Student: The target is a PqqD family protein from the Terrabacteria group: MKIKEGFLLRKMDGMGVVAPVGKASERFNGMATLNETGILLWETMQRETSRQGLIQALLAAYEVSEERAAQDVDAFLHKAREAGLVEE

The starting antibody Fv, numbered sequentially along each chain, is: VH: EVQLVESGGGLVQPGGSLRLSCAASGFTLSSYAMSWVRQAPGKGPEWVANIGRNSSDIHYVDSVKGRFTISRDNAKNSLYLQMNSLRAEDTAVYYCARIDVLISAFGYWGQGTLVTVSS VL: DIQMTQSPSSLSASVGDRVTVTCRASEFVNLFLNWYQQKPGKAPKVLIYAASNLQSGVPSRFSGSGSGTDFTLTISSLQPEDFATYYCQQGWTDAFTFGQGTKLEIK

Co-folded model of the target and the binder:
Amino acid sequence: MKIKEGFLLRKMDGMGVVAPVGKASERFNGMATLNETGILLWETMQRETSRQGLIQALLAAYEVSEERAAQDVDAFLHKAREAGLVEE
Amino acid sequence: EVQLVESGGGLVQPGGSLRLSCAASGFTLSSYAMSWVRQAPGKGPEWVANIGRNSSDIHYVDSVKGRFTISRDNAKNSLYLQMNSLRAEDTAVYYCARIDVLISAFGYWGQGTLVTVSS
Amino acid sequence: DIQMTQSPSSLSASVGDRVTVTCRASEFVNLFLNWYQQKPGKAPKVLIYAASNLQSGVPSRFSGSGSGTDFTLTISSLQPEDFATYYCQQGWTDAFTFGQGTKLEIK
């Protein structure tokens, strides 16, 4: 799974804003926000990856349990799928 | 009520220095990125510098790099601009502004403090 | 840096008129375009954020539109208190930039 083409991430002060560009702007007319964890997961999903790959990215970057990392990944994927941003 | 109050402006000779202060009230300064924006007489605003919540993510407009230093003291709810090697083109009203980082807008501004750089 | 060009530079209109101000960015800024109103002796005040969103407390006669490089601020029925200078500002890059302003004069 990965993020669909046509979205840019802008980062400022540890916060991210995702906005559609090109063809995506014809179907998506809003912005999404990401915290630091969301930024890392978004960037990891710029290439094909798996749920376990996302969990490992969090474990590598933060001092968190695998259980907490999995919860954060599942919450992120739920939101991204609801917004139609994920290419399975 | 959000308030931003600038101080420290005045008349200074070219090559001189000034330190501007901004006292914040009505919100927790440590929760927001902050900025200095200036406006020369008869001109539009010009962004000068940004500083992130923990004194990270600092950026300057090119014309002030190496001469100006933005800083903050979250315990005192205060923002600062140290201005060195001042030039005539730095003459402006200097505003303290709170940044909404999600939309990159300056949602709250102080009243401004006038800096005049002249012989 | 991204240059912001406002048009017109000044404008005279009557109370009740529909007024349109444009802003063009030299490069793509997506939706990161904000509009400010400034009255003499006062700091600028945000009216519209992210191209089309009305700031809380701003009258509904103000609206914004556009994306990418071309943006419009509209006042649907001009009131005496709308006499001011209007600025656009891009926030897409780390080096924020403002337009040079549009001065709106009544009459």

Tutor: All structures and effects on binding here are a model's predictions, not measured results.

Student: Does the mutant with VH S104L and VL L31I improve on the start?

Tutor: Yes, predicted binding improves greatly. The start has no reliable pose, but now VH Leu104 in CDR-H3 rests against target Arg10 and Met12, plausibly supplying nonpolar surface that serine lacks. VL Ile31 in CDR-L1 finds no consistent partner. This becomes the parent sequence.

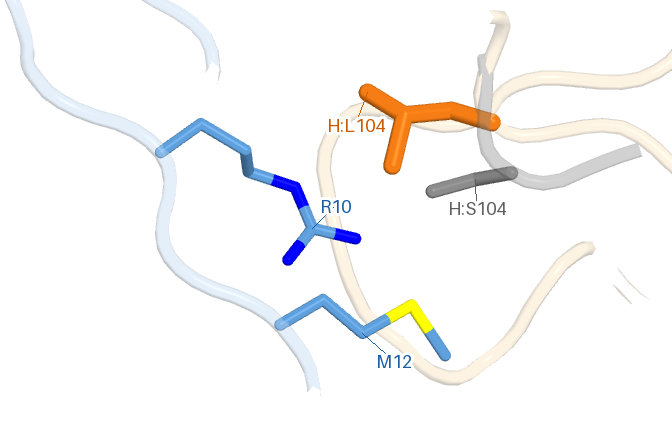
VH S104L near target Arg10 and Met12, with the old side chain gray, the new one orange and target residues blue. Only one of the repeated predictions is pictured each time, with dashes for its possible hydrogen bonds; the discussion ignores those that don't recur across predictions.

Student: Does binding get worse or better with VL T93Q in CDR-L3?

Tutor: Worse, the model suggests. VL Thr93 makes a backbone hydrogen bond to target Arg10, which glutamine only grazes, and VL Asp94 loses contact with target Met12. The loop may shift.

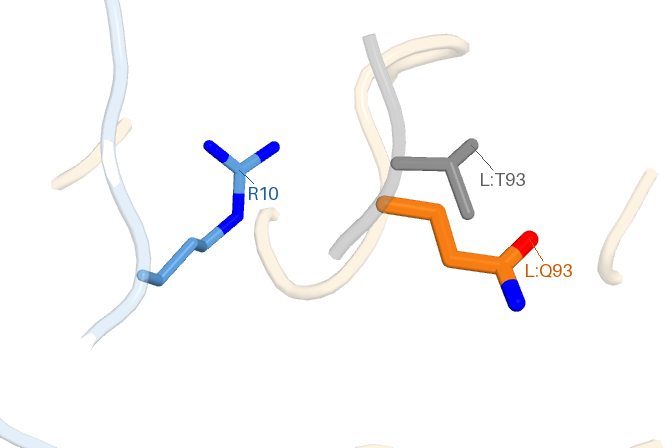
VL T93Q near target Arg10.

Student: Does VL I31N hold onto the target as well as the parent sequence?

Tutor: No, it is predicted to hold less well. Asparagine gains a hydrogen bond to the backbone of target Pro20, but VL Asp94 again leaves target Met12. A new hydrogen bond need not repay the cost of shedding water.

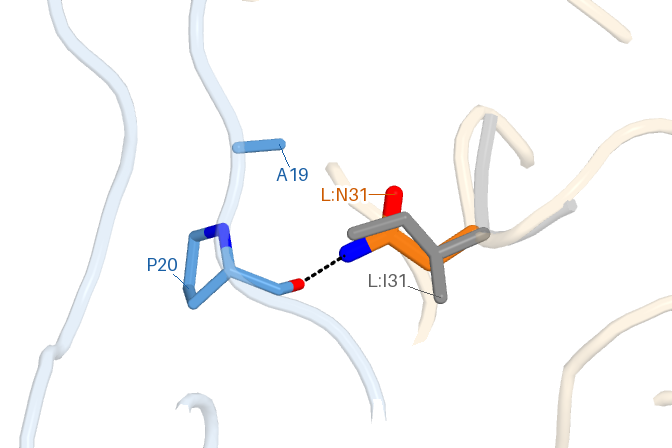
VL I31N near target Ala19 and Pro20, with the old binder overlaid on the new pose.

Student: Does VL T93L improve binding?

Tutor: No, predicted binding falls sharply, and no dependable pose remains. Since glutamine also loses, threonine's short, branched side chain may shape the loop for its backbone bond to target Arg10.

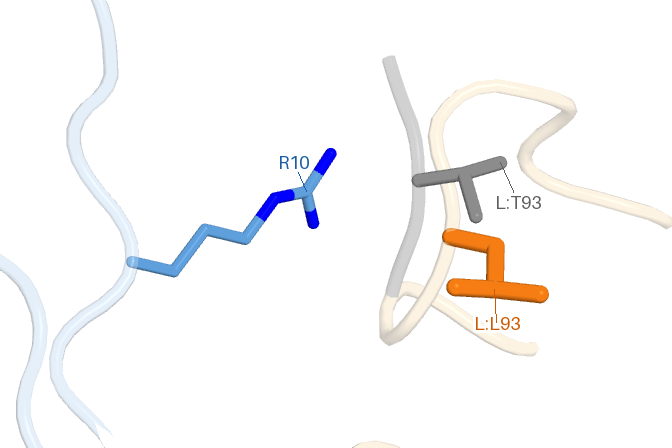
VL T93L near target Arg10.

Student: Is VH R53L, in CDR-H2, worse or better?

Tutor: Far worse in the prediction, with no settled pose. VH Arg53 holds target Asp13 through a salt bridge, hydrogen bonds and packing. Leucine's side chain offers neither charge nor hydrogen bonding, which probably explains the loss.

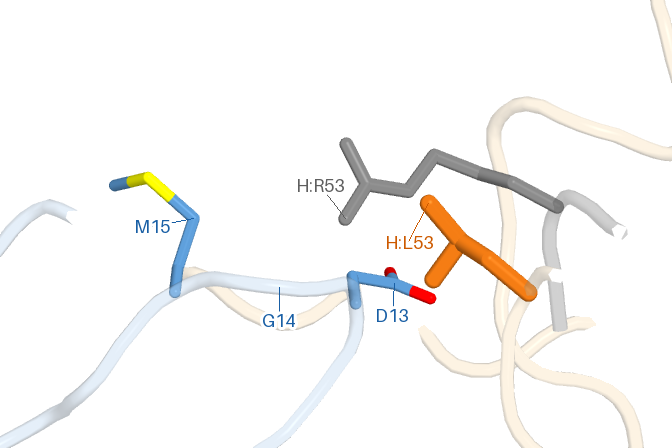
VH R53L near target Asp13, Gly14 and Met15.

Student: Does VH L104E hold on as well as before?

Tutor: No, its predicted hold is much weaker and its pose uncertain. Glutamate might seem a match for target Arg10, but leucine lies against both that residue and target Met12, suggesting a need for nonpolar packing.

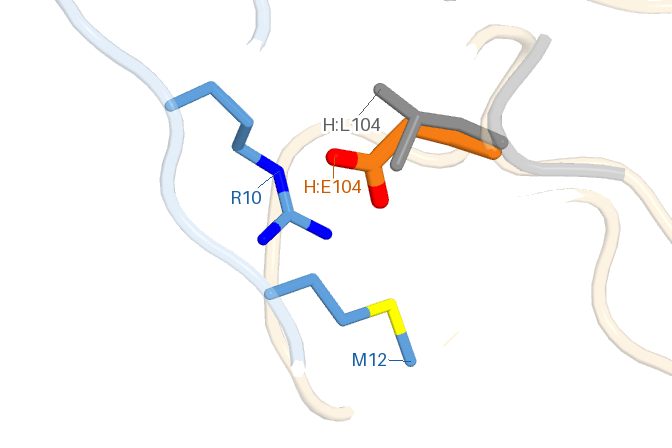
VH L104E overlaid on the earlier pose, near target Arg10 and Met12.

Student: Is VL W92V, in CDR-L3, an improvement?

Tutor: No, computed binding declines. Valine keeps the backbone bond to target Arg10 but loses tryptophan's contact with target Leu8, presumably lacking the reach. VL Ile31 newly meets target Ala19 without making up the difference.

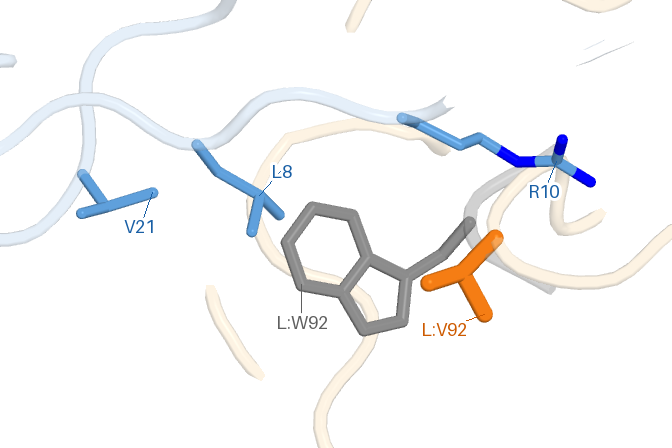
VL W92V near target Leu8, Arg10 and Val21.

Student: Which way does binding go with VL F32G in CDR-L1?

Tutor: It is expected to be far worse, and the model cannot place the binder reliably. VL Phe32 lies against target Arg10, Ala19 and Met31. Glycine removes that entire ring and may loosen the loop.

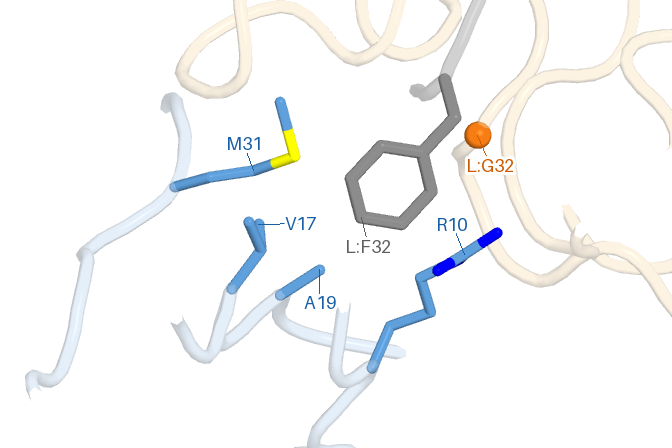
VL F32G near target Arg10, Val17, Ala19 and Met31.

Student: Does the mutant with VH R53N and VH D57H keep its hold?

Tutor: No, the modelled hold is far weaker, with no clear pose. Replacing VH Asp57 removes a like charge near target Asp13, but replacing VH Arg53 removes the salt bridge. The latter may dominate, though these CDR-H2 substitutions are not tested separately.

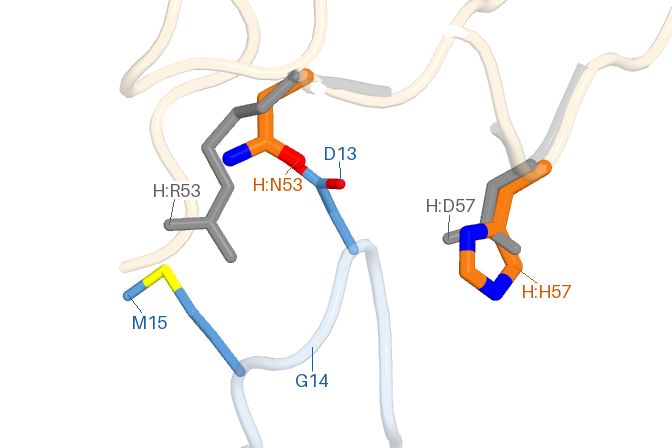
VH R53N and D57H overlaid on the earlier pose, near target Asp13, Gly14 and Met15.

Student: Does the reversal VH L104S improve binding?

Tutor: No, predicted binding drops steeply. Without leucine against target Arg10 and Met12, the pose is uncertain again. VL Ile31 is still present, so the initial gain appears to depend on VH Leu104.

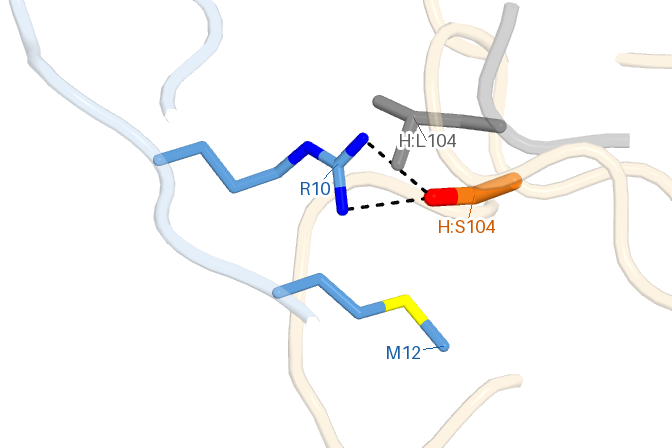
VH L104S near target Arg10 and Met12.

Student: Is binding worse or better with VL F32I?

Tutor: Worse, by the prediction. Isoleucine keeps target Met31 but loses Arg10 and Ala19. VH Asp57 gains contact with target Asp13, while VL Asp94 loses target Met12. A smaller hydrophobic group seems to replace only part of the ring.

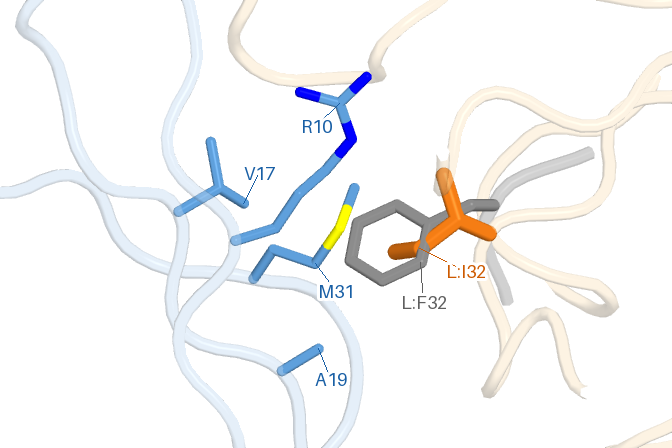
VL F32I near target Arg10, Val17, Ala19 and Met31.

Student: Does VL N30Y, in CDR-L1, hold on as well as before?

Tutor: Yes, and it is predicted to hold better. Asparagine only brushes target Val21, whereas tyrosine settles against target Leu8 and Val21, its ring likely covering this nonpolar patch. The substitution joins the parent sequence.

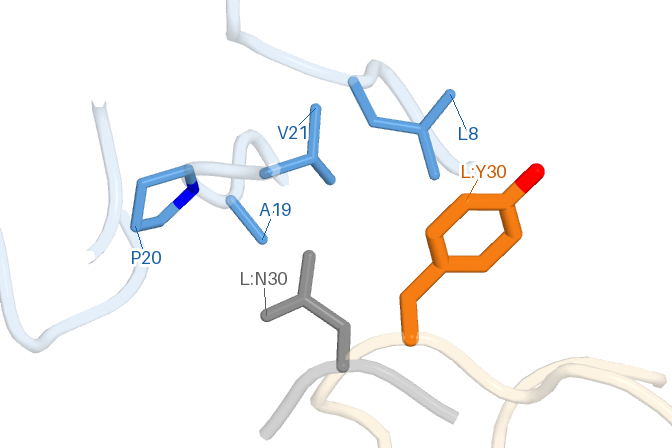
VL N30Y near target Leu8, Ala19, Pro20 and Val21.

Student: Does VH L102A, in CDR-H3, improve on that new parent sequence?

Tutor: Yes, predicted binding improves, and this too is carried forward. Leucine presses on target Thr33, while alanine scarcely reaches target Met31 and Thr33. The contacts do not explain the gain.

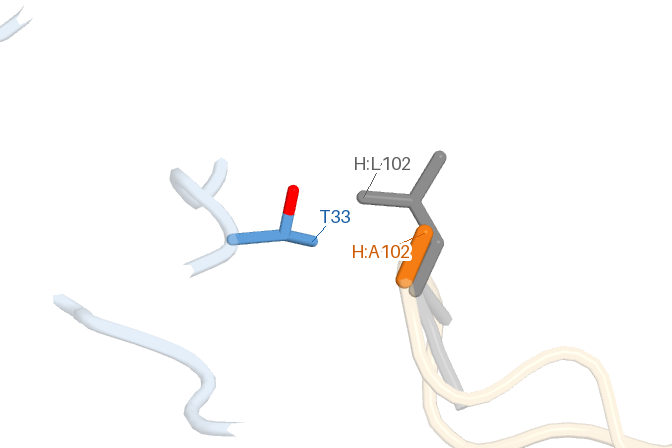
VH L102A near target Thr33.

Student: Are VL Y30A and VL I31R together worse or better?

Tutor: Worse, as modelled. Alanine largely gives up target Leu8 and Val21, and arginine contacts target Pro20 where isoleucine meets Ala19. VL Asn53 gains a hydrogen bond to the backbone of target Asn29, but VL Trp92 stops packing against target Arg10. Losing the tyrosine may matter, though neither substitution can be blamed alone.

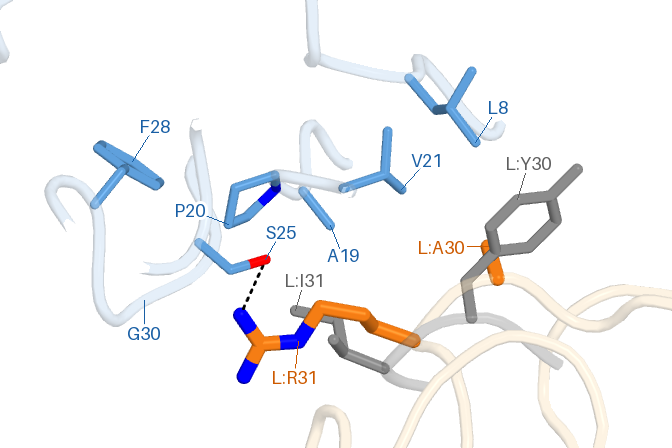
VL Y30A and I31R near target residues including Leu8, Ala19, Pro20 and Val21.

Student: Does VH I99F, in CDR-H3, hold the target equally well?

Tutor: No, its computed hold is weaker. Both side chains touch target Met12, but VH Val101 and Leu104 now lose it, suggesting that the ring crowds them out. VH Ala33 also loses target Asp13, although VH Asp57 gains a hydrogen bond to that residue's backbone.

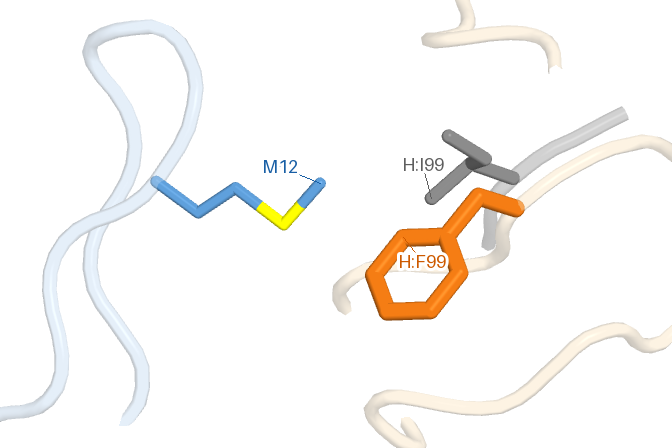
VH I99F near target Met12.

Student: Does combining VH S56D and VH I99S improve binding?

Tutor: No, predicted binding declines greatly. In CDR-H2, VH Ser56 hardly meets target Asp13, and aspartate puts a like charge nearby. VH Ser99 only skims target Met12, which VL Asp94 also loses. Repulsion and lost packing could both contribute, despite VH Asp57 gaining packing and a hydrogen bond with target Asp13.

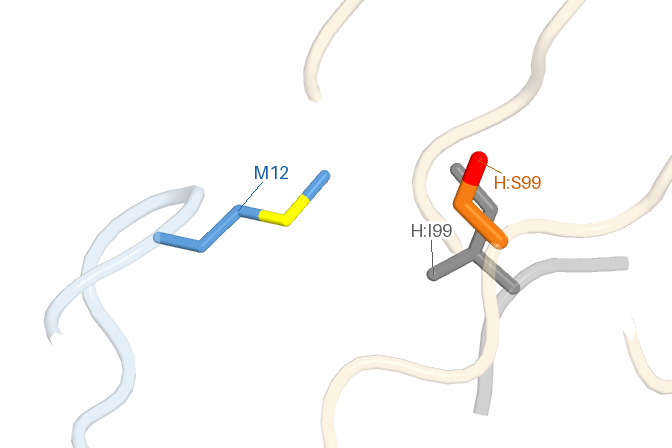
VH I99S near target Met12.

Student: Does binding get worse or better with VH R53L plus VH V101I?

Tutor: Far worse, the model predicts. VH Leu53 loses the salt bridge and hydrogen bonds to target Asp13, and VH Ile101 in CDR-H3 keeps target Met15 but loses Met12. VH Ala33, VL Tyr30 and VL Asp94 lose target Asp13, Val21 and Met12, respectively. VH R53L fares badly alone, so the effect of VH V101I is unclear.

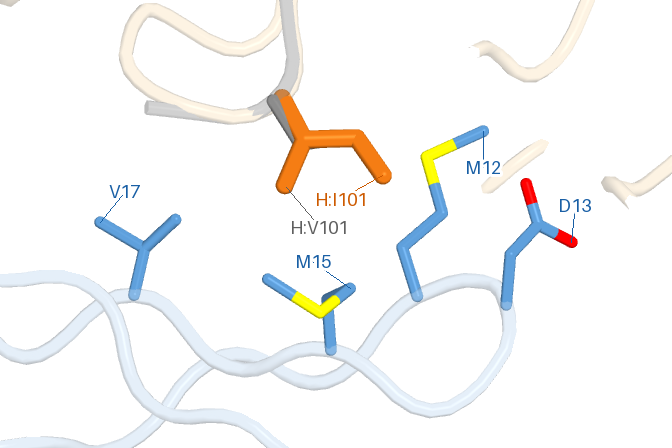
VH V101I near target Met12, Asp13, Met15 and Val17.

Student: Which design is best overall?

Tutor: The one carrying VH L102A and S104L with VL N30Y and L31I: VH: EVQLVESGGGLVQPGGSLRLSCAASGFTLSSYAMSWVRQAPGKGPEWVANIGRNSSDIHYVDSVKGRFTISRDNAKNSLYLQMNSLRAEDTAVYYCARIDVAILAFGYWGQGTLVTVSS VL: DIQMTQSPSSLSASVGDRVTVTCRASEFVYIFLNWYQQKPGKAPKVLIYAASNLQSGVPSRFSGSGSGTDFTLTISSLQPEDFATYYCQQGWTDAFTFGQGTKLEIK

It is predicted to bind far better than the start, with moderate confidence in its interface.

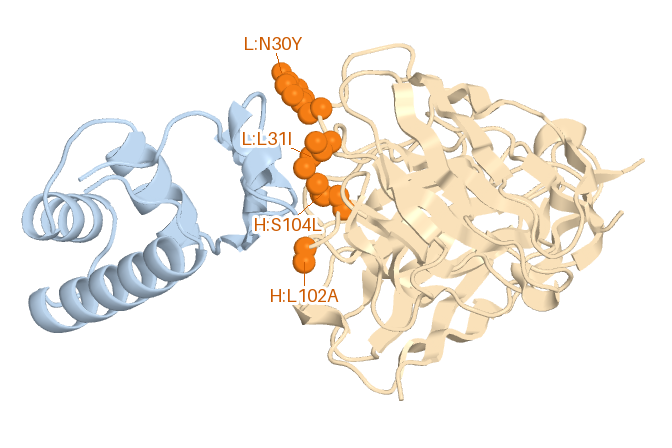
The final complex, with the target pale blue, the binder pale orange and side chains that differ from the start as orange spheres.

Student: What does this target want from a binder?

Tutor: The predictions favor aliphatic side chains around target Met12, supplied by VH Ile99, Val101 and Leu104. They favor aromatic rings at VL Tyr30, Phe32 and Trp92, which together cover target Leu8, Arg10, Ala19, Val21 and Met31. For polar anchors, VH Arg53 pairs with target Asp13, while target Arg10 takes a salt bridge from VL Asp94 and backbone hydrogen bonds from VL Gly91, Trp92 and Thr93. At VH 102, alanine is preferred to leucine.

The predictions disfavor serine or glutamate at VH 104, a bulky ring at VH 99, asparagine at VL 31, shrinking those VL aromatics, and replacing VH Arg53 or VL Thr93.